The target was an HNH nuclease domain-containing protein from a marine sediment metagenome.

Target sequence: MSKKYKGLKRTPRDKTLDDLQRRYIRLISGGYCKRCGEYVGERMIEVAHIYRRNRKTVRWDFRNVYPLCKDNPLTGRKGCHYQLDSDPIKMASFLYDVLTTEEVEDLQRLANMTIKDYPIDREKIKAELKEKIRLLEV

Starting minibinder sequence: MPDTPEERAEKERIRQELVEEFREPFEEAAERVLEAVRESNAEAAAAGPGTPEGRPWLPEREMKYILEAIYRKLLRRLEEDLAEVDQ

Predicted starting complex, target first:
Amino acid sequence: MSKKYKGLKRTPRDKTLDDLQRRYIRLISGGYCKRCGEYVGERMIEVAHIYRRNRKTVRWDFRNVYPLCKDNPLTGRKGCHYQLDSDPIKMASFLYDVLTTEEVEDLQRLANMTIKDYPIDREKIKAELKEKIRLLEV
Amino acid sequence: MPDTPEERAEKERIRQELVEEFREPFEEAAERVLEAVRESNAEAAAAGPGTPEGRPWLPEREMKYILEAIYRKLLRRLEEDLAEVDQ
């Protein structure tokens, strides 16, 4: 009578997908910041989002997330994540450095859609992230 | 006894030559993988490139980043092995 239904556990929650995505982005970064190119080590890499996480259509889209260096408390240096979040001109410049115009337009189009009009498959996203992580951990 | 400047320069030249010999076959293999990814993505695009069904599992840009990450990992292992030989 108190057993959980297995089917209720097959719809991954946001945190589950966010944790997998963070692991993947840190692995793919190799510890390098995507903006400045400096090696900072994986623990000093943050997952930066172009469109905020409330845009569920693109929340886990690889074009929307980047490994950026965090603030360095030992040197006082502001990281690229902070710099882009605090300066829209720098953010726009970075966006066009890492994406083509066509890719930016497609990302913008998807980000402005609802999950009703552009449904996302959370189980597929979870499975894809797990497989990508497996490829990088060999 | 420590290496002379000439000995260090020779060892660095040999190291760079070995790294370059490693890089070439990796880049050739990576291009084969990217060709396969492009073919798979073209099949997915037949379902409508702007729809959820037409979204590729692994876009070419993303696969390039994965290959770059793998290369950096393998290069680090090579450099560690070369440092071990110097001991």
């Amino acid at each position: 009578m108190s057993k959980k239904y297995k089917g209720l556990k097959r719809t991954p929650r946001d945190k589950t997908l966010d944790d997998l995505q963070r692991r993947y982005i840190r692995l793919i970064s190799g510890g390098y910041c995507k903006r400045c190119g400096e090696y900072v080590g994986e623990r000093m890499i943050e997952v930066a989002h172009i469109y905020r996480r409330n845009r569920k259509t693109v929340r886990w889209d690889f074009r929307n997330v980047y490994p950026l260096c965090k603030d360095n408390p030992l040197t006082g240096r502001k990281g690229c994540h902070y710099q882009l979040d605090s300066d829209p001109i720098k953010m726009a410049s970075f966006l066009y450095d890492v994406l083509t115009t066509e890719e930016v337009e497609d990302l913008q189009r998807l980000a402005n859609m609802t999950i009703k009009d552009y449904p996302i498959d959370r189980e597929k996203i979870k499975a894809e992230l797990k497989e990508k992580i497996r490829l990088l951990e060999v | 006894m420590p290496d002379t400047p000439e000995e260090r320069a020779e060892k660095e030249r040999i190291r760079q030559e070995l790294v370059e010999e490693f890089r070439e076959p990796f880049e050739e293999a990576a291009e084969r993988v990217l060709e396969a990814v492009r073919e798979s993505n073209a099949e997915a695009a037949a379902a409508g490139p702007g729809t959820p069904e037409g979204r590729p599992w692994l876009p070419e840009r993303e696969m390039k980043y994965i290959l770059e990450a793998i290369y950096r990992k393998l290069l680090r292992r090579l450099e560690e092995d070369l440092a071990e030989v110097d001991q």

Nothing was measured at the bench: every structure and outcome here is a computer prediction.

The first round combined E62K, A69S and R72N in the binder's second helix. According to the model, they likely diminished binding greatly. In the starting design, E62 hydrogen-bonded to target Y24, packed against F62 and formed a salt bridge with K132. Binder A69 rested on target I28, while R72 hydrogen-bonded to the target backbone. The variant could not be placed reliably. Repulsion between the new lysine and target K132 is a plausible cause, though it was not tested alone. The starting design remained the parent.

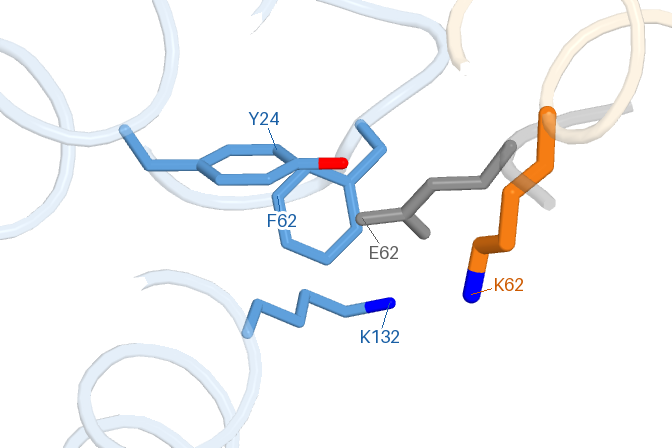
E62K beside target Y24, F62 and K132, with the old side chain in gray, the new one in orange and target residues in blue. In every panel, a dashed line is a polar contact in that particular model; the text goes by what most predictions agree on, which may be fewer bonds.

Round two tried Y65E in the same helix, and its predicted effect on binding was favorable. The tyrosine had lain against target I28, K34 and F62 and hydrogen-bonded to K34. Glutamate kept the packing with I28 and F62 and made a salt bridge with K34. This suggests that pairing with the lysine's positive charge was worth more than an aromatic ring. The Y65E design became the parent.

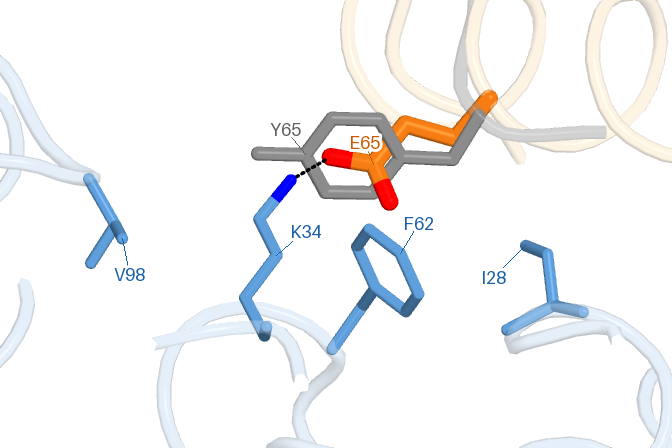
Y65E among target I28, K34, F62 and V98.

E21W, in the first helix, came next and did not noticeably move predicted binding. Neither glutamate nor tryptophan held a lasting contact with the target, so the large ring apparently had nothing to grip. The mutation was not kept.

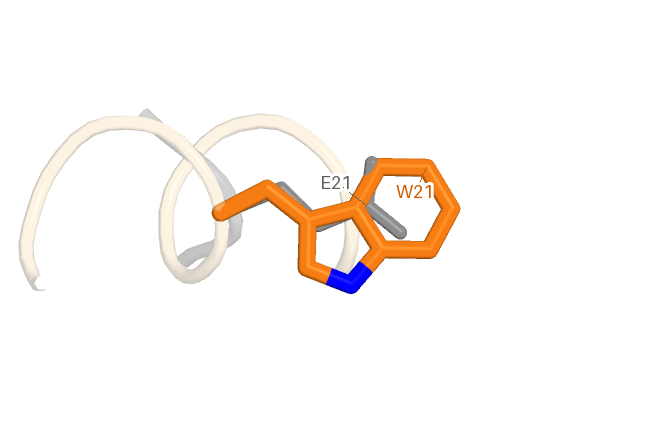
E21W, with no target residue close enough to draw.

For T51S, in the loop between the helices, computed binding stayed about level. Threonine only grazed target Y118, and serine, one methyl group smaller, made no persistent contact. That light touch seemed to count for little, and the parent kept its threonine.

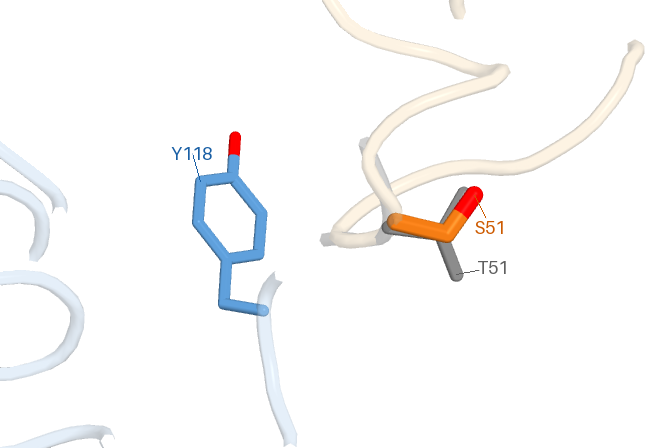
T51S near target Y118.

Together, E24R and V37H in the first helix and P59S in the loop were predicted to hinder binding. None of the original residues consistently touched the target, and of the replacements only S59 brushed target F62. Elsewhere, binder R76 gained contact with target Y39, but E62 lost its hydrogen bond and packing with target Y24, and P52 left target P119. The harm may therefore have been indirect, with no single mutation clearly responsible. All three were dropped.

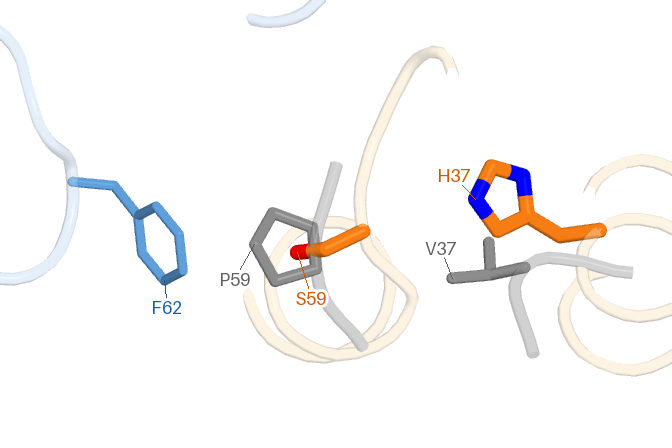
P59S and V37H, with target F62.

The loop mutation R55N likely diminished binding, from what the model showed. In the parent, R55 formed a salt bridge with target D106 and a hydrogen bond with Y118, although it sat near the target's positive R63. Asparagine kept only the hydrogen bond. Losing the salt bridge apparently outweighed any relief from repulsion, and R55 stayed.

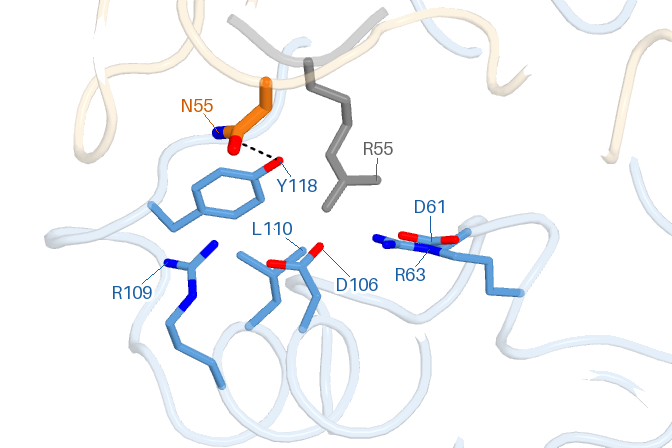
R55N with target R63, D106, R109 and Y118 among its neighbors.

Round seven joined P52W and R55W in the loop with E62M in the second helix, and the prediction was strongly unfavorable. Binder P52 had nestled against target Y118 and P119, while R55 and E62 had paired with target D106 and K132, respectively. The model found no dependable arrangement for the variant. Removing two charged partners while adding two bulky rings could explain this, but the contributions could not be separated. The parent was retained.

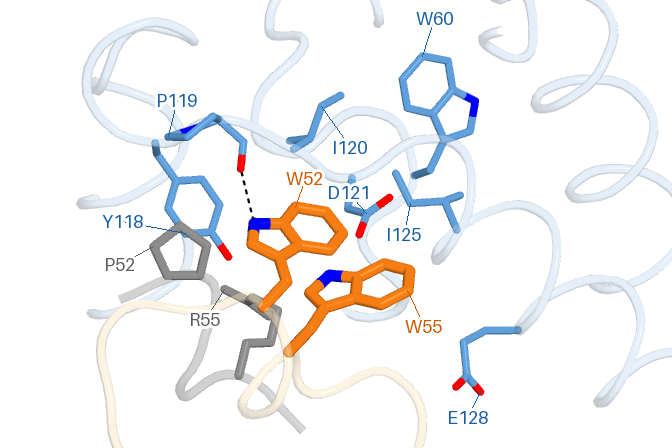
R55W and P52W with nearby target residues, including W60, Y118, P119 and E128.

E39K reversed a charge on the first helix and left modelled binding about where it was. Neither side chain engaged the target steadily, which probably explains why either charge was tolerated. It was not carried forward.

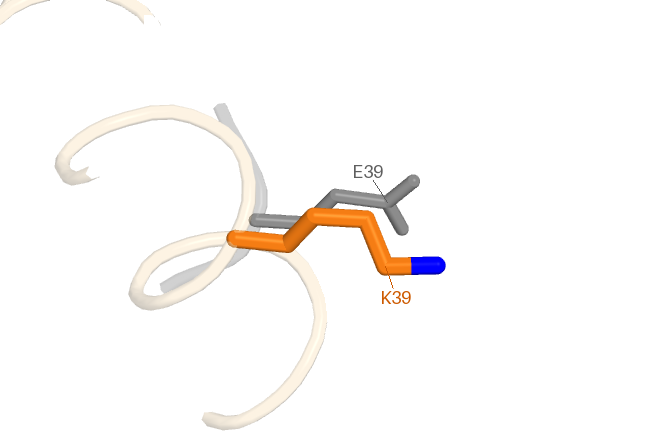
E39K, with no target residue within drawing range.

With W57L in the loop and E62M and R72Y in the second helix, predicted binding went sharply downward. The parent's W57 lay against target E128 and K132, E62 linked target Y24 and K132, and R72 hydrogen-bonded to the backbone of target I28. No trustworthy complex emerged, so the new contacts were unknown. Leucine offers less surface than tryptophan, and methionine cannot form a salt bridge, so the hold around target K132 may have suffered twice. The set was discarded.

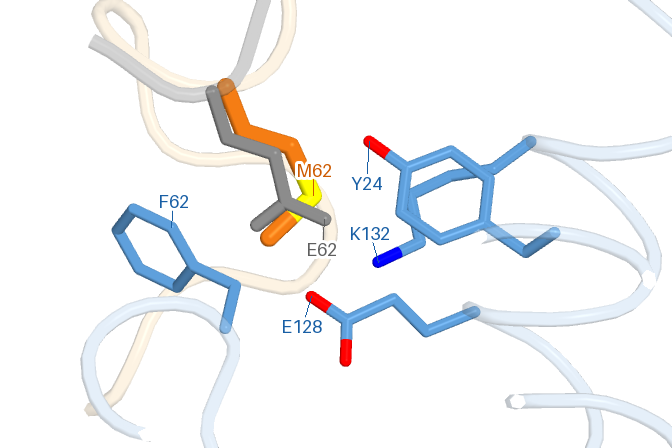
E62M beside target Y24, F62, E128 and K132.

I66L, A69P and K73R, all in the second helix, were computed to hinder binding severely. Binder I66 had fitted against target Y24, K132 and L136, A69 had met target I28, and K73 had hydrogen-bonded to the backbone of target L136 and V138. This variant also had no reliable placement. Proline is a natural suspect because it lacks the amide hydrogen that a helix needs for backbone bonding, but the other mutations may have contributed. The parent stood.

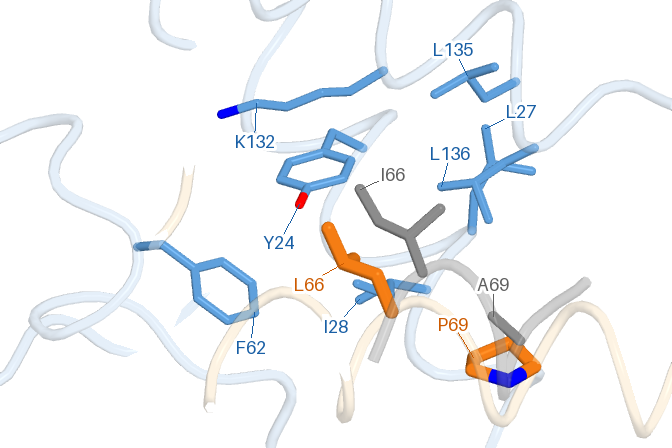
I66L and A69P laid onto the parent's pose, near target Y24, I28, K132 and L136.

Round eleven tested E62V alone, which the model indicated would likely weaken binding. Valine still touched target F62 and K132, but lost the salt bridge to K132 and both the hydrogen bond and packing with Y24. Binder P59 gained contact with target F62, while E65, A69 and R77 each gave up an interaction. This single mutation gave the clearest evidence that nonpolar packing could not replace the carboxylate at position 62. Glutamate was retained.

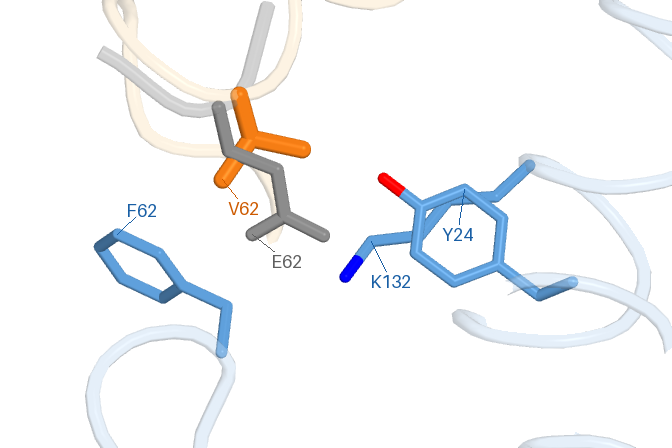
E62V beside target Y24, F62 and K132.

For R61Q, E65Y and I70Q in the second helix, the computed effect was very unfavorable. R61 had formed a salt bridge with target E103, hydrogen-bonded to the backbone of V98 and leaned on L99, whereas glutamine only skimmed the surface. Restoring tyrosine at binder position 65 preserved some packing but removed the salt bridge with target K34. Position 70 made only faint contact before and after. Binder R72 and K73 also lost hydrogen bonds to the target backbone. The two missing charge pairs plausibly contributed, and the parent was unchanged.

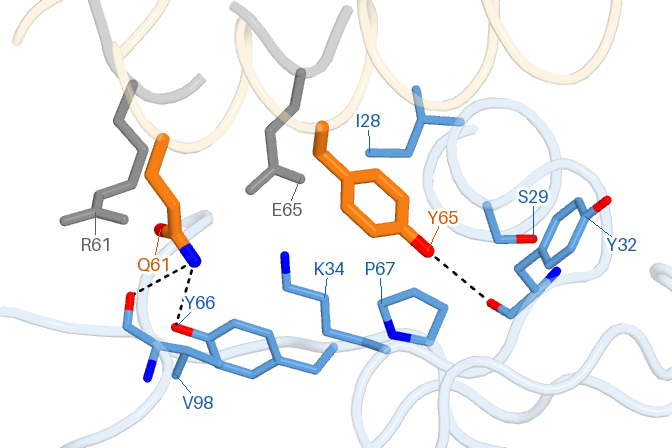
E65Y and R61Q with target residues including I28, K34, P67 and V98.

On its own, R61I impaired predicted binding. Isoleucine made only glancing contact with target F62, V98, L99 and E103, and a new hydrogen bond from binder W57 to target E128 evidently did not compensate. Like glutamine in the previous round, isoleucine lacked the reach and positive charge that seemed to suit this site. R61 stayed.

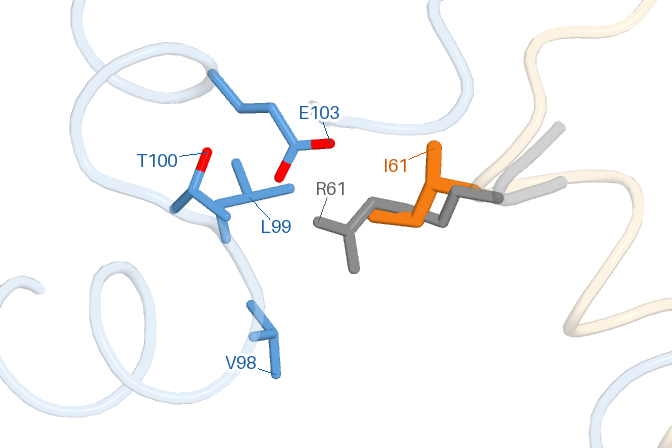
R61I beside target V98, L99, T100 and E103.

With L58A in the loop and R61Y and I66F in the second helix, expected binding moved downward. Alanine lost leucine's slight touch on target K132. Y61 traded the arginine's interactions for packing with target F62 and Y66 and a backbone hydrogen bond, while binder F66 extended its contacts to target I28 and L135. However, the binder shifted, and its P52, W57 and E62 lost packing with target Y118, E128 and K132, respectively. The new aromatic contacts may have come at the expense of the overall fit. None of the mutations was kept.

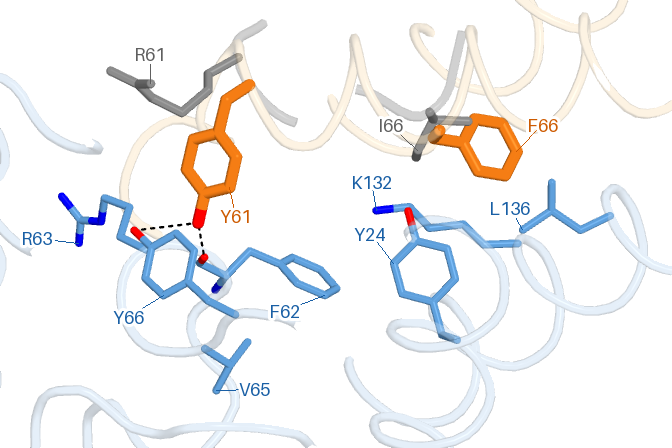
R61Y and I66F with target residues including Y24, F62, Y66, K132 and L136.

For this binder, the loop mutation P52E was roughly neutral in the prediction. Proline had rested against target Y118 and P119. Glutamate lost the P119 contact but stayed against Y118 and added a hydrogen bond to it, seemingly an even trade. The parent kept P52.

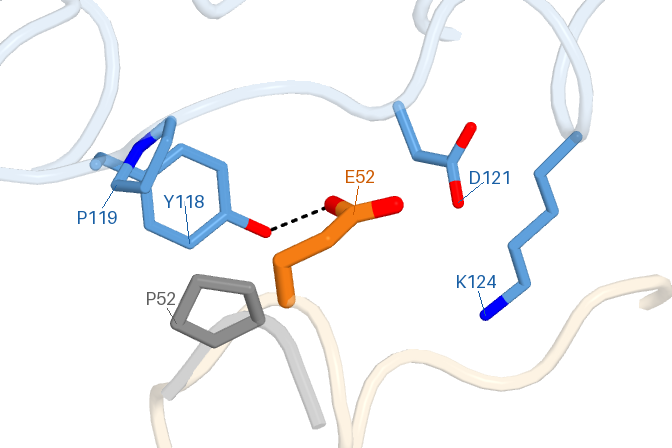
P52E near target Y118, P119, D121 and K124.

Round sixteen combined P25D in the first helix, P59S in the loop and K64L in the second helix. From what the model showed, they likely enhanced binding greatly. None of these positions held a stable target contact before or after, so direct interactions did not explain the result. Elsewhere, binder V33 gained packing with target L135, and I70 with target L136 and V138, while P52 left target P119 and R72 lost its backbone hydrogen bond. Replacing a helical proline might have let the helices settle differently, but no mutation was isolated, and P59S had also appeared in an unfavorable combination. All three were carried forward.

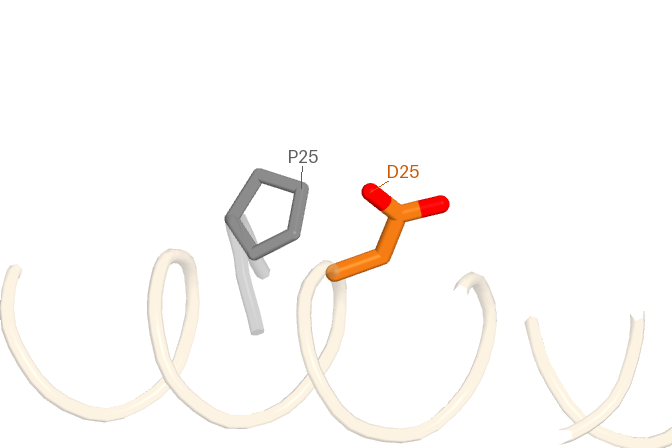
P25D, with the old binder laid onto the new pose and no target residue close enough to draw.

The best design overall carried P25D, P59S, K64L and Y65E, and was predicted to bind far better than the starting design, with a confidently modelled interface.

Final sequence: MPDTPEERAEKERIRQELVEEFREDFEEAAERVLEAVRESNAEAAAAGPGTPEGRPWLSEREMLEILEAIYRKLLRRLEEDLAEVDQ

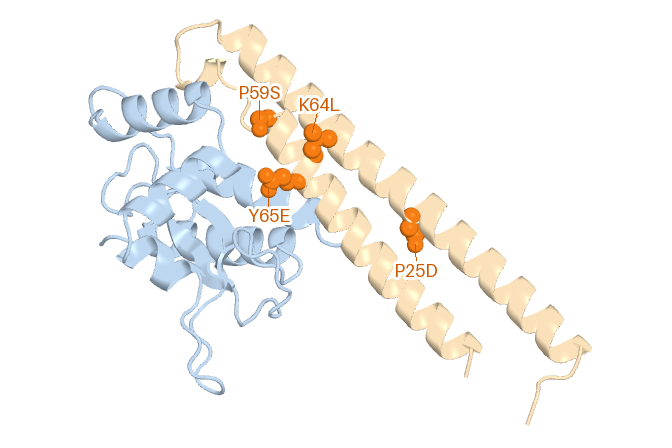
The whole final complex, with the target in pale blue, the binder in pale orange and side chains that differ from the start as orange spheres.

Against this target, the predictions favor a helix with three well-placed charges: arginine at binder position 61 for target E103 and the V98 backbone, glutamate at 62 for target Y24 and K132, and glutamate at 65 for target K34. In the loop, they favor arginine at 55 for target D106. Each of these preferences is supported by a single mutation.

Around those charges, the best model packs binder W57 against target E128, E131 and K132, and the small A69 against target I28. Nonpolar binder residues V33, A36, I66, I70 and L74 cover the patch formed by target L135, L136 and V138, although none of these side chains was tested alone. Binder positions 21, 39, 51 and 52 tolerated the substitutions tried, and the combination of D25, S59 and L64 was favored despite lying outside the interface. The predictions argue against trading the salt bridges for neutral or hydrophobic side chains and, less conclusively, against adding bulky rings at the interface or a proline within the binding helix.